Scientist: How does a nanobody grip a site where aromatic and aliphatic side chains lie among acidic residues and exposed backbone? It has to cover the greasy parts without leaving polar groups buried and unpaired. That is the problem posed by our target, a DUF6950 domain-containing protein.

The target sequence is: MIRVSDWETRLSEYIAAMRLEPFAWGQNDCCTFSAGAIEAITGTDPMPEFRGKYDTALGAARTLDGKTLEEVLDAKFDEIPIGFAQRGDLAMFDGCVGVIGGDYGWFVSEDGLERIKRPLWDKAWGVGRG

The starting nanobody is: QVQLQESGGGLVQAGGSLRLSCAASGNLDSFFIMGWYRQAPGKEREFVAGISFFGGTRYADSVKGRFTISRDNAKNTVYLQMNSLKPEDTAVYYCAVASLPRFNREETYRYWGQGTQVTVSS

Predicted structure:
Amino acid sequence: MIRVSDWETRLSEYIAAMRLEPFAWGQNDCCTFSAGAIEAITGTDPMPEFRGKYDTALGAARTLDGKTLEEVLDAKFDEIPIGFAQRGDLAMFDGCVGVIGGDYGWFVSEDGLERIKRPLWDKAWGVGRG
Amino acid sequence: QVQLQESGGGLVQAGGSLRLSCAASGNLDSFFIMGWYRQAPGKEREFVAGISFFGGTRYADSVKGRFTISRDNAKNTVYLQMNSLKPEDTAVYYCAVASLPRFNREETYRYWGQGTQVTVSS
Repeated sequence: MIRVSDWETRLSEYIAAMRLEPFAWGQNDCCTFSAGAIEAITGTDPMPEFRGKYDTALGAARTLDGKTLEEVLDAKFDEIPIGFAQRGDLAMFDGCVGVIGGDYGWFVSEDGLERIKRPLWDKAWGVGRG
Repeated sequence: QVQLQESGGGLVQAGGSLRLSCAASGNLDSFFIMGWYRQAPGKEREFVAGISFFGGTRYADSVKGRFTISRDNAKNTVYLQMNSLKPEDTAVYYCAVASLPRFNREETYRYWGQGTQVTVSS
């Protein structure tokens, strides 16, 4: 994956559009939100198996096919030290993936996006750095 | 509707082990996390451990390394293996489910079990 030349603008527009979107399995959950952000900055949906494929928590779990979300992300992206993670990369918090905005990440919540600060992240992955 | 039934509590000597189970029935389609809270007499209820449908786990610092949460998806059952038990682990342990992927936000847990007593004697 390679970031498009105007990825910063596309990410900003995506976050603005999603800022107040409510949580909905298969439409706006941590997988689909983060996949949408990656698609905005690279042009490619890295997790096409998720969007629109389920509408329940159990359906989301079945889509993982016996893997954890962390294992799925490890197969699709390279882990990086949290201190080196930058805007547009991925972070994990409480088993949920979000998109890094700077010293915080954007993570889905019940009624919009929540900012989770870098010290709370459990793990990070690079997106289109190369 | 969701019903949660805890089991496996009891009396155990310090240093011992117990395994709690939480069986869930009903419609779990709207829920992301199954978790354990505990409440000692005269204290506020506190987070112990949680596990998500995506396989992520989280532990309170006070139990990290001694307690292990696991989940059997086929049975909709969550287990809490408690090793190296201490008198301060004495509490009623509650199983609960939440719709958000945020383990330690008690207010998001919609359904709670009735609790199972764990007593650790010295």

Colleague: All the structures and changes in binding here are computed rather than measured, so they may be mistaken. Numbering runs sequentially along each chain and follows no antibody scheme.

Scientist: The starting design is our running best. What does G56D, in CDR2, do to it?

Colleague: That design is expected to be a weaker binder. The binder's Gly56 only grazes target Gly95, and with aspartate there the complex has no reliable predicted arrangement. There may be little room for a side chain, so glycine stays.

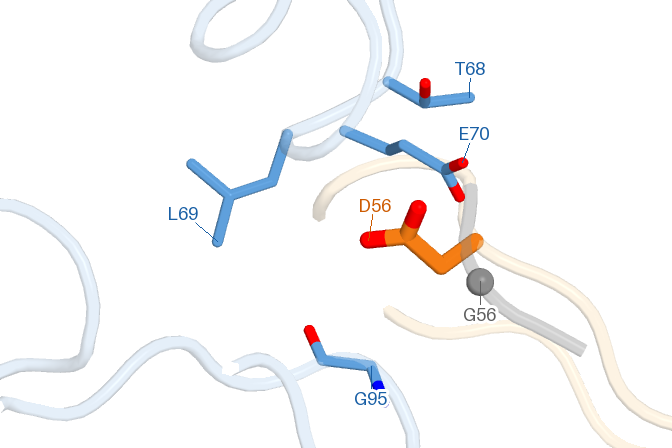
G56D is shown with the old residue in gray, the new side chain in orange, and target Thr68, Leu69, Glu70 and Gly95 in blue. These views use one predicted model apiece and draw its polar contacts as dashes; only those that persist from model to model count as bonds in the text.

Scientist: What about F54L in CDR2 together with F103L in CDR3?

Colleague: A much weaker binder is expected. The binder's Phe54 nestles among target Trp25, Cys30, Cys31, Ala60, Leu64 and Leu69, while its Phe103 lies against target Asp94. With both rings replaced, no dependable binding mode emerges. Lost packing is a plausible cause, but this pair alone cannot assign the blame.

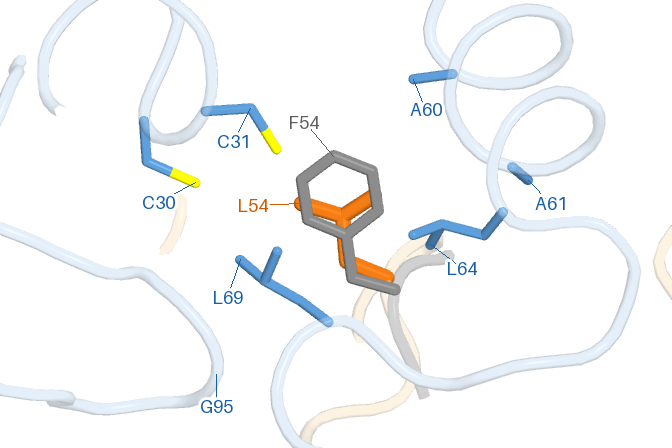
F54L is shown with target Cys30, Cys31, Ala60, Leu64 and Leu69.

Scientist: And F103H by itself?

Colleague: It is expected to bind more weakly. The binder's Phe103 touches target Asp94 and hydrogen-bonds to it through the main chain, whereas His103 sits against target Phe93 and Ile116. The nanobody shifts, gaining some CDR2 contacts but losing others, including that of its Pro101 with target Cys96. The more polar ring may hold the loop less well.

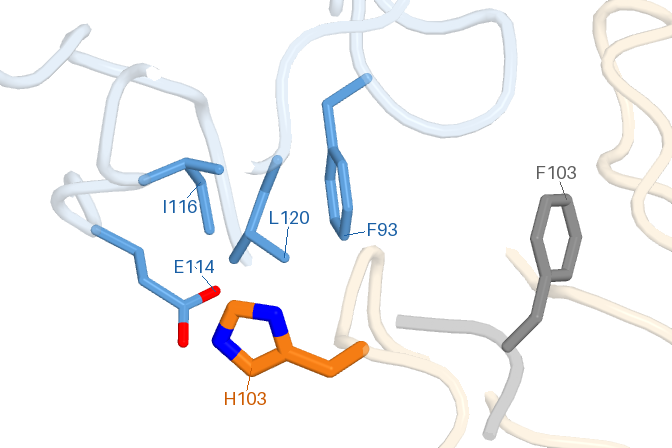
F103H is shown with the old binder laid onto the new pose, beside target Phe93, Glu114, Ile116 and Leu120.

Scientist: How does P101D, also in CDR3, fare?

Colleague: This is expected to be a far weaker binder. The binder's Pro101 rests on target Cys96, and the aspartate design cannot be placed with confidence. The mutation probably loosens the loop while putting a charge against a nonpolar neighbor.

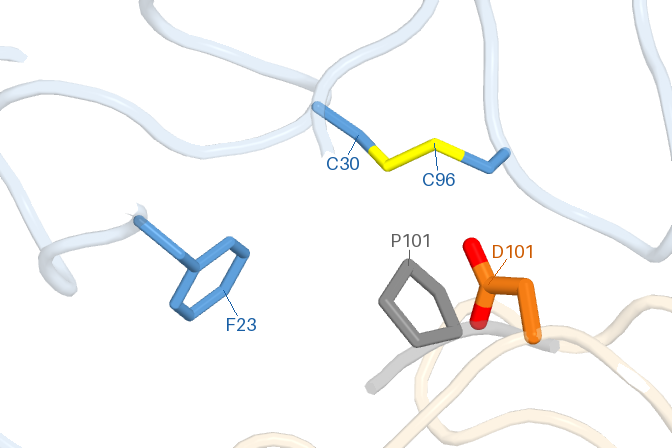
P101D is shown with target Phe23, Cys30 and Cys96.

Scientist: What happens with D29S in CDR1?

Colleague: The expectation is a weaker binder. The binder's Asp29 leans on target Thr56 and shares a backbone hydrogen bond with target Ala57, but serine only skims them. Even a backbone bond can depend on the side chain, perhaps because it positions the loop.

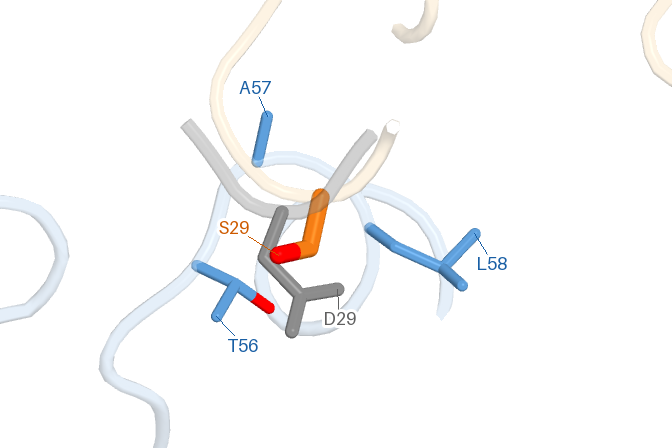
D29S is shown with target Thr56, Ala57 and Leu58.

Scientist: What does F103L do alone?

Colleague: It is expected to give a weaker binder. Leu103 keeps the contacts with target Asp94. Elsewhere, CDR2 contacts rearrange and the binder's Asp29 loses its bond to target Ala57. The setback is smaller than with the double mutation, which suggests that F54L does harm of its own there.

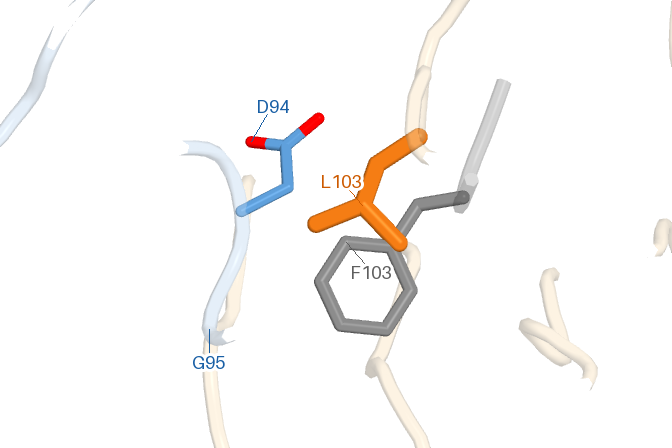
F103L is shown with target Asp94 and Gly95.

Scientist: Suppose CDR3 takes both L100Q and N104T.

Colleague: That design is expected to be a stronger binder, and it becomes the running best. The binder's Leu100 contacts target Ser109 and Glu110, while Gln100 contacts just Glu110. Its Asn104 has no steady partner, and Thr104 merely brushes target Asp94. CDR1 also adjusts: Phe32 reaches target Phe23, and the backbone of binder Asp29 bonds to target Trp25 instead of Ala57. Glutamine may suit an acidic neighbor better than leucine does, but neither mutation can be credited separately.

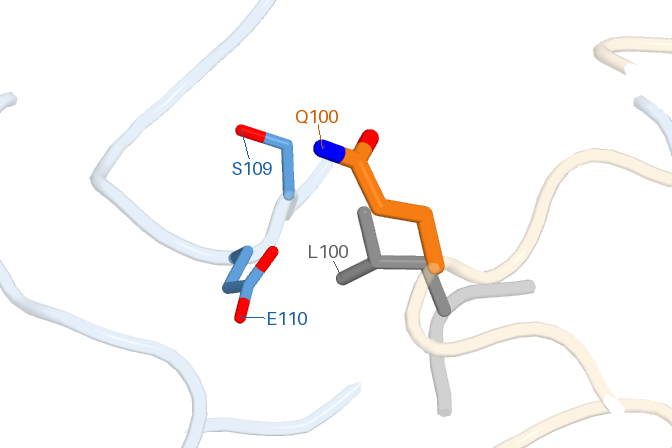
L100Q is shown with target Ser109 and Glu110.

Scientist: With those two carried forward, what does F53V in CDR2 do?

Colleague: Binding is expected to be about the same. The binder's Phe53 lies on Ala57 and Leu58 of a target helix, and valine meets Ala57 and Ala61 instead. One hydrophobic contact seems to substitute for another, and the running best keeps phenylalanine.

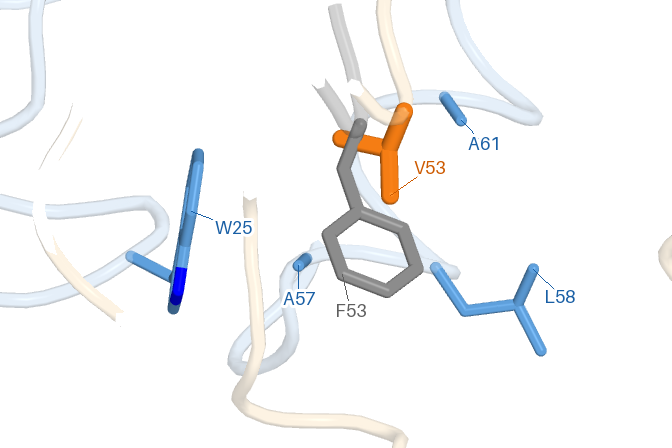
F53V is shown with target Trp25, Ala57, Leu58 and Ala61.

Scientist: How about R102F in CDR3?

Colleague: It is expected to be a weaker binder. The binder's Arg102 presses against target Phe93, hydrogen-bonds to the backbone of target Val108 and forms a salt bridge with target Glu114. Phenylalanine touches target Phe93, Glu114 and Ile116, but that apparently cannot repay the loss of both polar interactions.

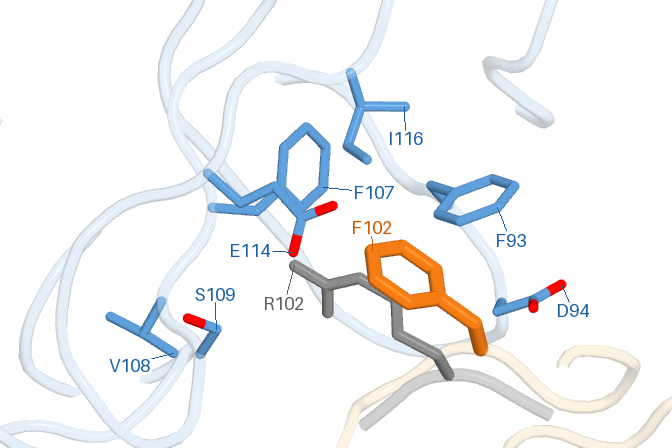
R102F is shown with target Phe93, Val108, Glu114 and Ile116.

Scientist: And R102L at the same position?

Colleague: Here a much weaker binder is expected. Leucine contacts target Phe93 and Ile116 and likewise forfeits the hydrogen bond and salt bridge. The binder's Phe32 and Phe54 also lose some packing, which may explain the larger drop.

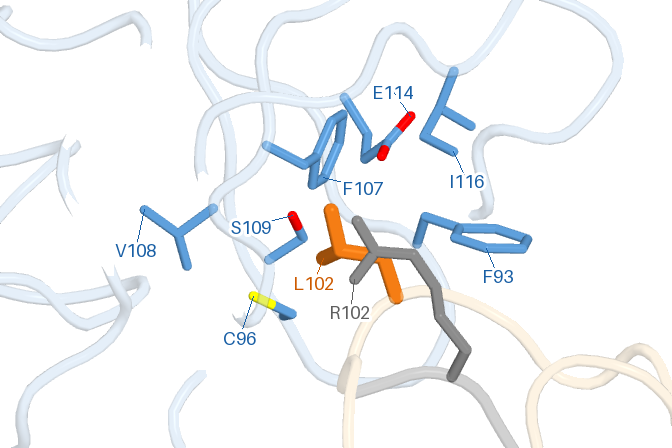
R102L is shown with target Phe93, Val108, Glu114 and Ile116.

Scientist: What comes of F32I in CDR1?

Colleague: It is expected to bind about as well, and is not carried forward. The binder's Phe32 covers target Phe23, Trp25 and Cys30, and isoleucine still reaches both aromatic residues. Hydrophobic bulk seems sufficient here, with or without a ring.

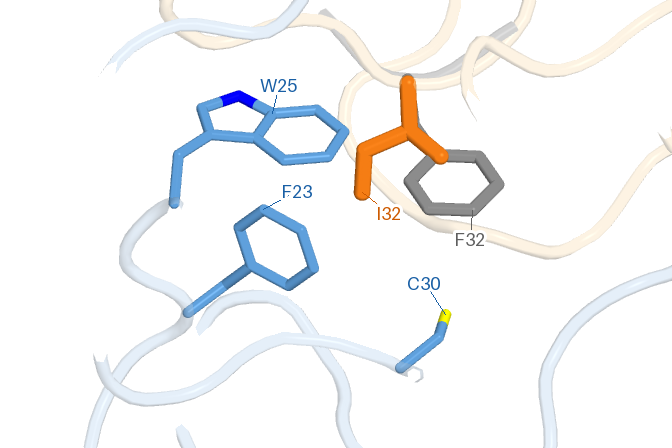
F32I is shown with target Phe23, Trp25 and Cys30.

Scientist: What about S99L in CDR3?

Colleague: No real change in binding is expected, so serine stays. The binder's Ser99 only just reaches target Glu110, and leucine makes fuller contact. A greasy side chain presumably earns little beside a carboxylate.

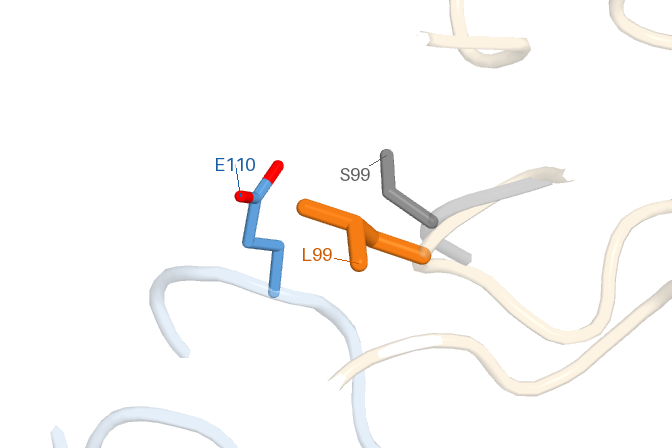
S99L is shown with target Glu110.

Scientist: And G56R in CDR2 combined with S99H in CDR3?

Colleague: The pair is expected to make a far weaker binder. The original residues lightly touch target Gly95 and Glu110, respectively, and the mutant finds no trustworthy placement. Crowding at binder position 56 would fit G56D as well, but histidine's share is unknown.

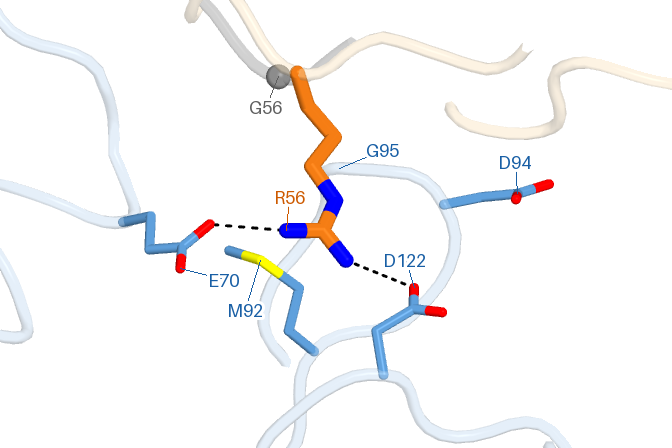
G56R is shown with target Glu70, Met92, Asp94, Gly95 and Asp122.

Scientist: How does R58T in CDR2 compare with the running best?

Colleague: Weaker binding is expected. In the running best, Arg58 forms salt bridges with target Asp94 and Asp122. Short, neutral threonine scarcely reaches Asp94, so the lost charge pairing is the likely cost.

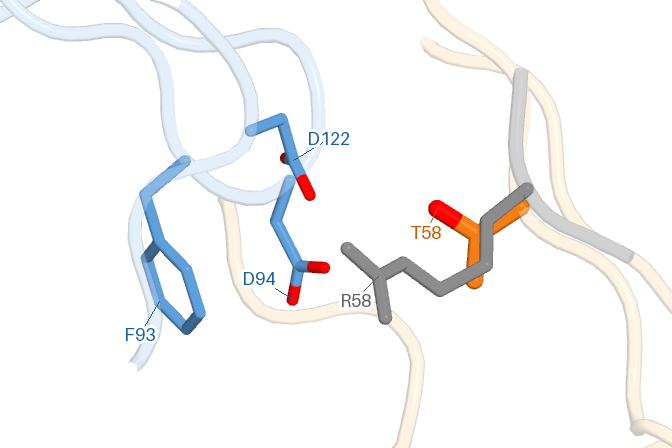
R58T is shown with target Phe93, Asp94 and Asp122.

Scientist: What if F53Y accompanies F103L?

Colleague: That is expected to be a weaker binder. Tyr53 keeps the contacts with target Ala57 and Leu58, Leu103 keeps those with target Asp94, and the binder's Thr104 even gains hydrogen bonds to Asp94. The contacts don't explain the decline. It matches the earlier F103L result, leaving tyrosine's effect unclear.

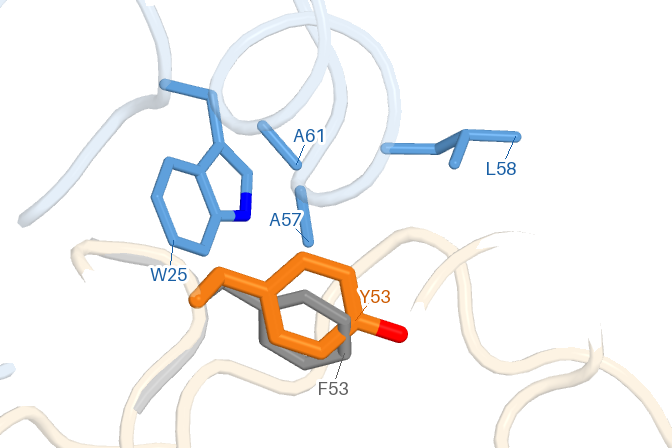
F53Y is shown with target Trp25, Ala57, Leu58 and Ala61.

Scientist: What does F54Y do in CDR2?

Colleague: A stronger binder is expected, and this becomes the running best. Like phenylalanine, Tyr54 fits among target Trp25, Cys30, Cys31, Leu64 and Leu69 and keeps the backbone bond to Leu69. It adds hydrogen bonds to the target's Asp29 and the backbone of its Cys30. This greasy pocket apparently offers polar partners just where a hydroxyl can reach them. The gain comes even though binder Arg58 loses its bridge to target Asp122.

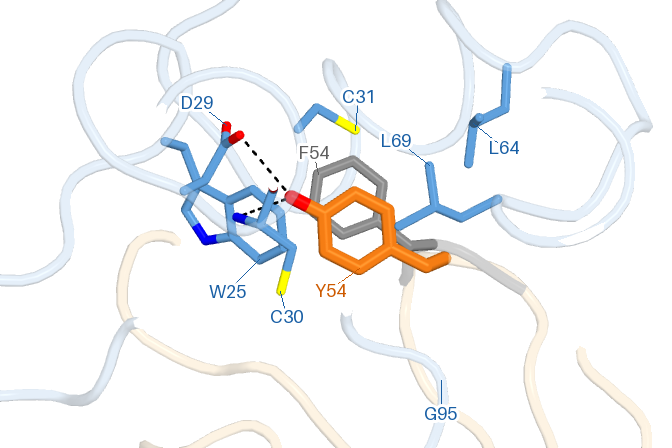
F54Y is shown with target Trp25, Asp29, Cys30, Cys31, Leu64 and Leu69.

Scientist: Keeping Tyr54, what about S52N in the same loop?

Colleague: This design is expected to be a stronger binder and takes over as the running best. The binder's Ser52 has no steady contact, whereas the longer asparagine hydrogen-bonds to the backbone of target Gly95. Binder Tyr54 and Gln100 also gain bonds to the backbones of target Cys31 and Glu110, respectively, while binder Pro101 moves from target Cys30 and Cys96 to Ser109. Better pairing of the target's backbone plausibly accounts for the gain.

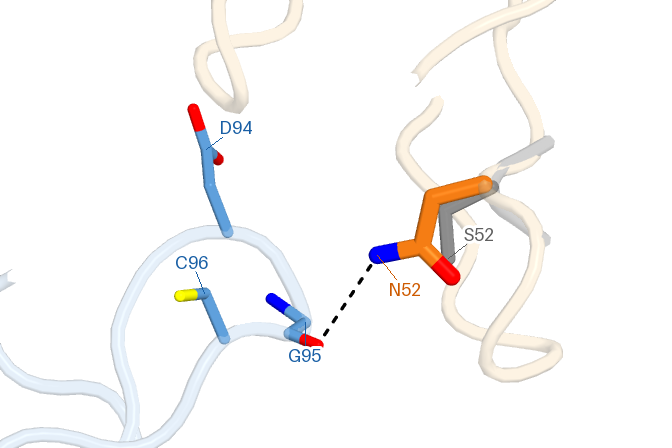
S52N is shown with target Asp94, Gly95 and Cys96.

Scientist: And F103I on that background?

Colleague: It is expected to be a much weaker binder. Ile103 retains both the packing and the main-chain hydrogen bond with target Asp94, so the contacts offer no explanation. Since histidine and leucine also fall short, the phenyl ring may help shape CDR3.

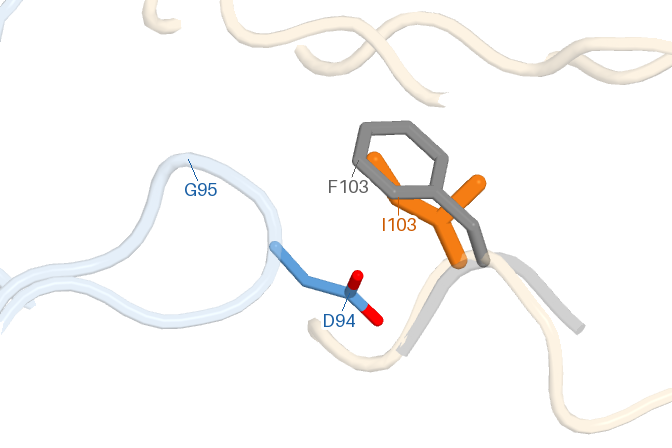
F103I is shown with target Asp94 and Gly95.

Scientist: Which design is best overall?

Colleague: The one carrying S52N, F54Y, L100Q and N104T. It is expected to be a far stronger binder than the start, and its interface is predicted with confidence.

Its sequence is: QVQLQESGGGLVQAGGSLRLSCAASGNLDSFFIMGWYRQAPGKEREFVAGINFYGGTRYADSVKGRFTISRDNAKNTVYLQMNSLKPEDTAVYYCAVASQPRFTREETYRYWGQGTQVTVSS

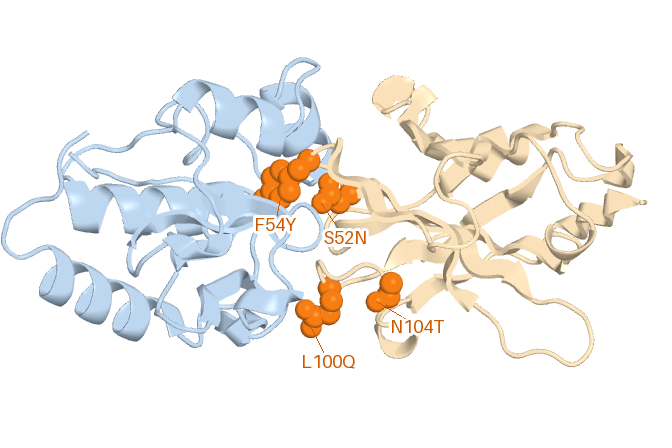
The whole final complex is shown with the target in pale blue, the binder in pale orange, and the side chains changed by S52N, F54Y, L100Q and N104T as orange spheres.

Scientist: So what does this target want from a binder?

Colleague: The predictions favor hydrophobic packing backed by well-placed hydrogen bonds. In CDR2, that means tyrosine at 54 to fill the pocket and satisfy its polar groups, and asparagine at 52 to reach the target's backbone. They favor arginines at binder positions 58 and 102, paired with target Asp94 and Glu114, and the binder's Arg105 and Arg110 add further salt bridges. The binder does best keeping Asp29, Pro101 and Phe103, with Gln100 and Thr104 supported only as a pair.

There is latitude at binder positions 32 and 53, where smaller hydrophobic residues do about as well, and at 99, which accepts leucine. The predictions argue against trading Arg58 or Arg102 for neutral residues, putting a charge at Gly56 or Pro101, or replacing the ring at 103, and probably at 54, with an aliphatic side chain.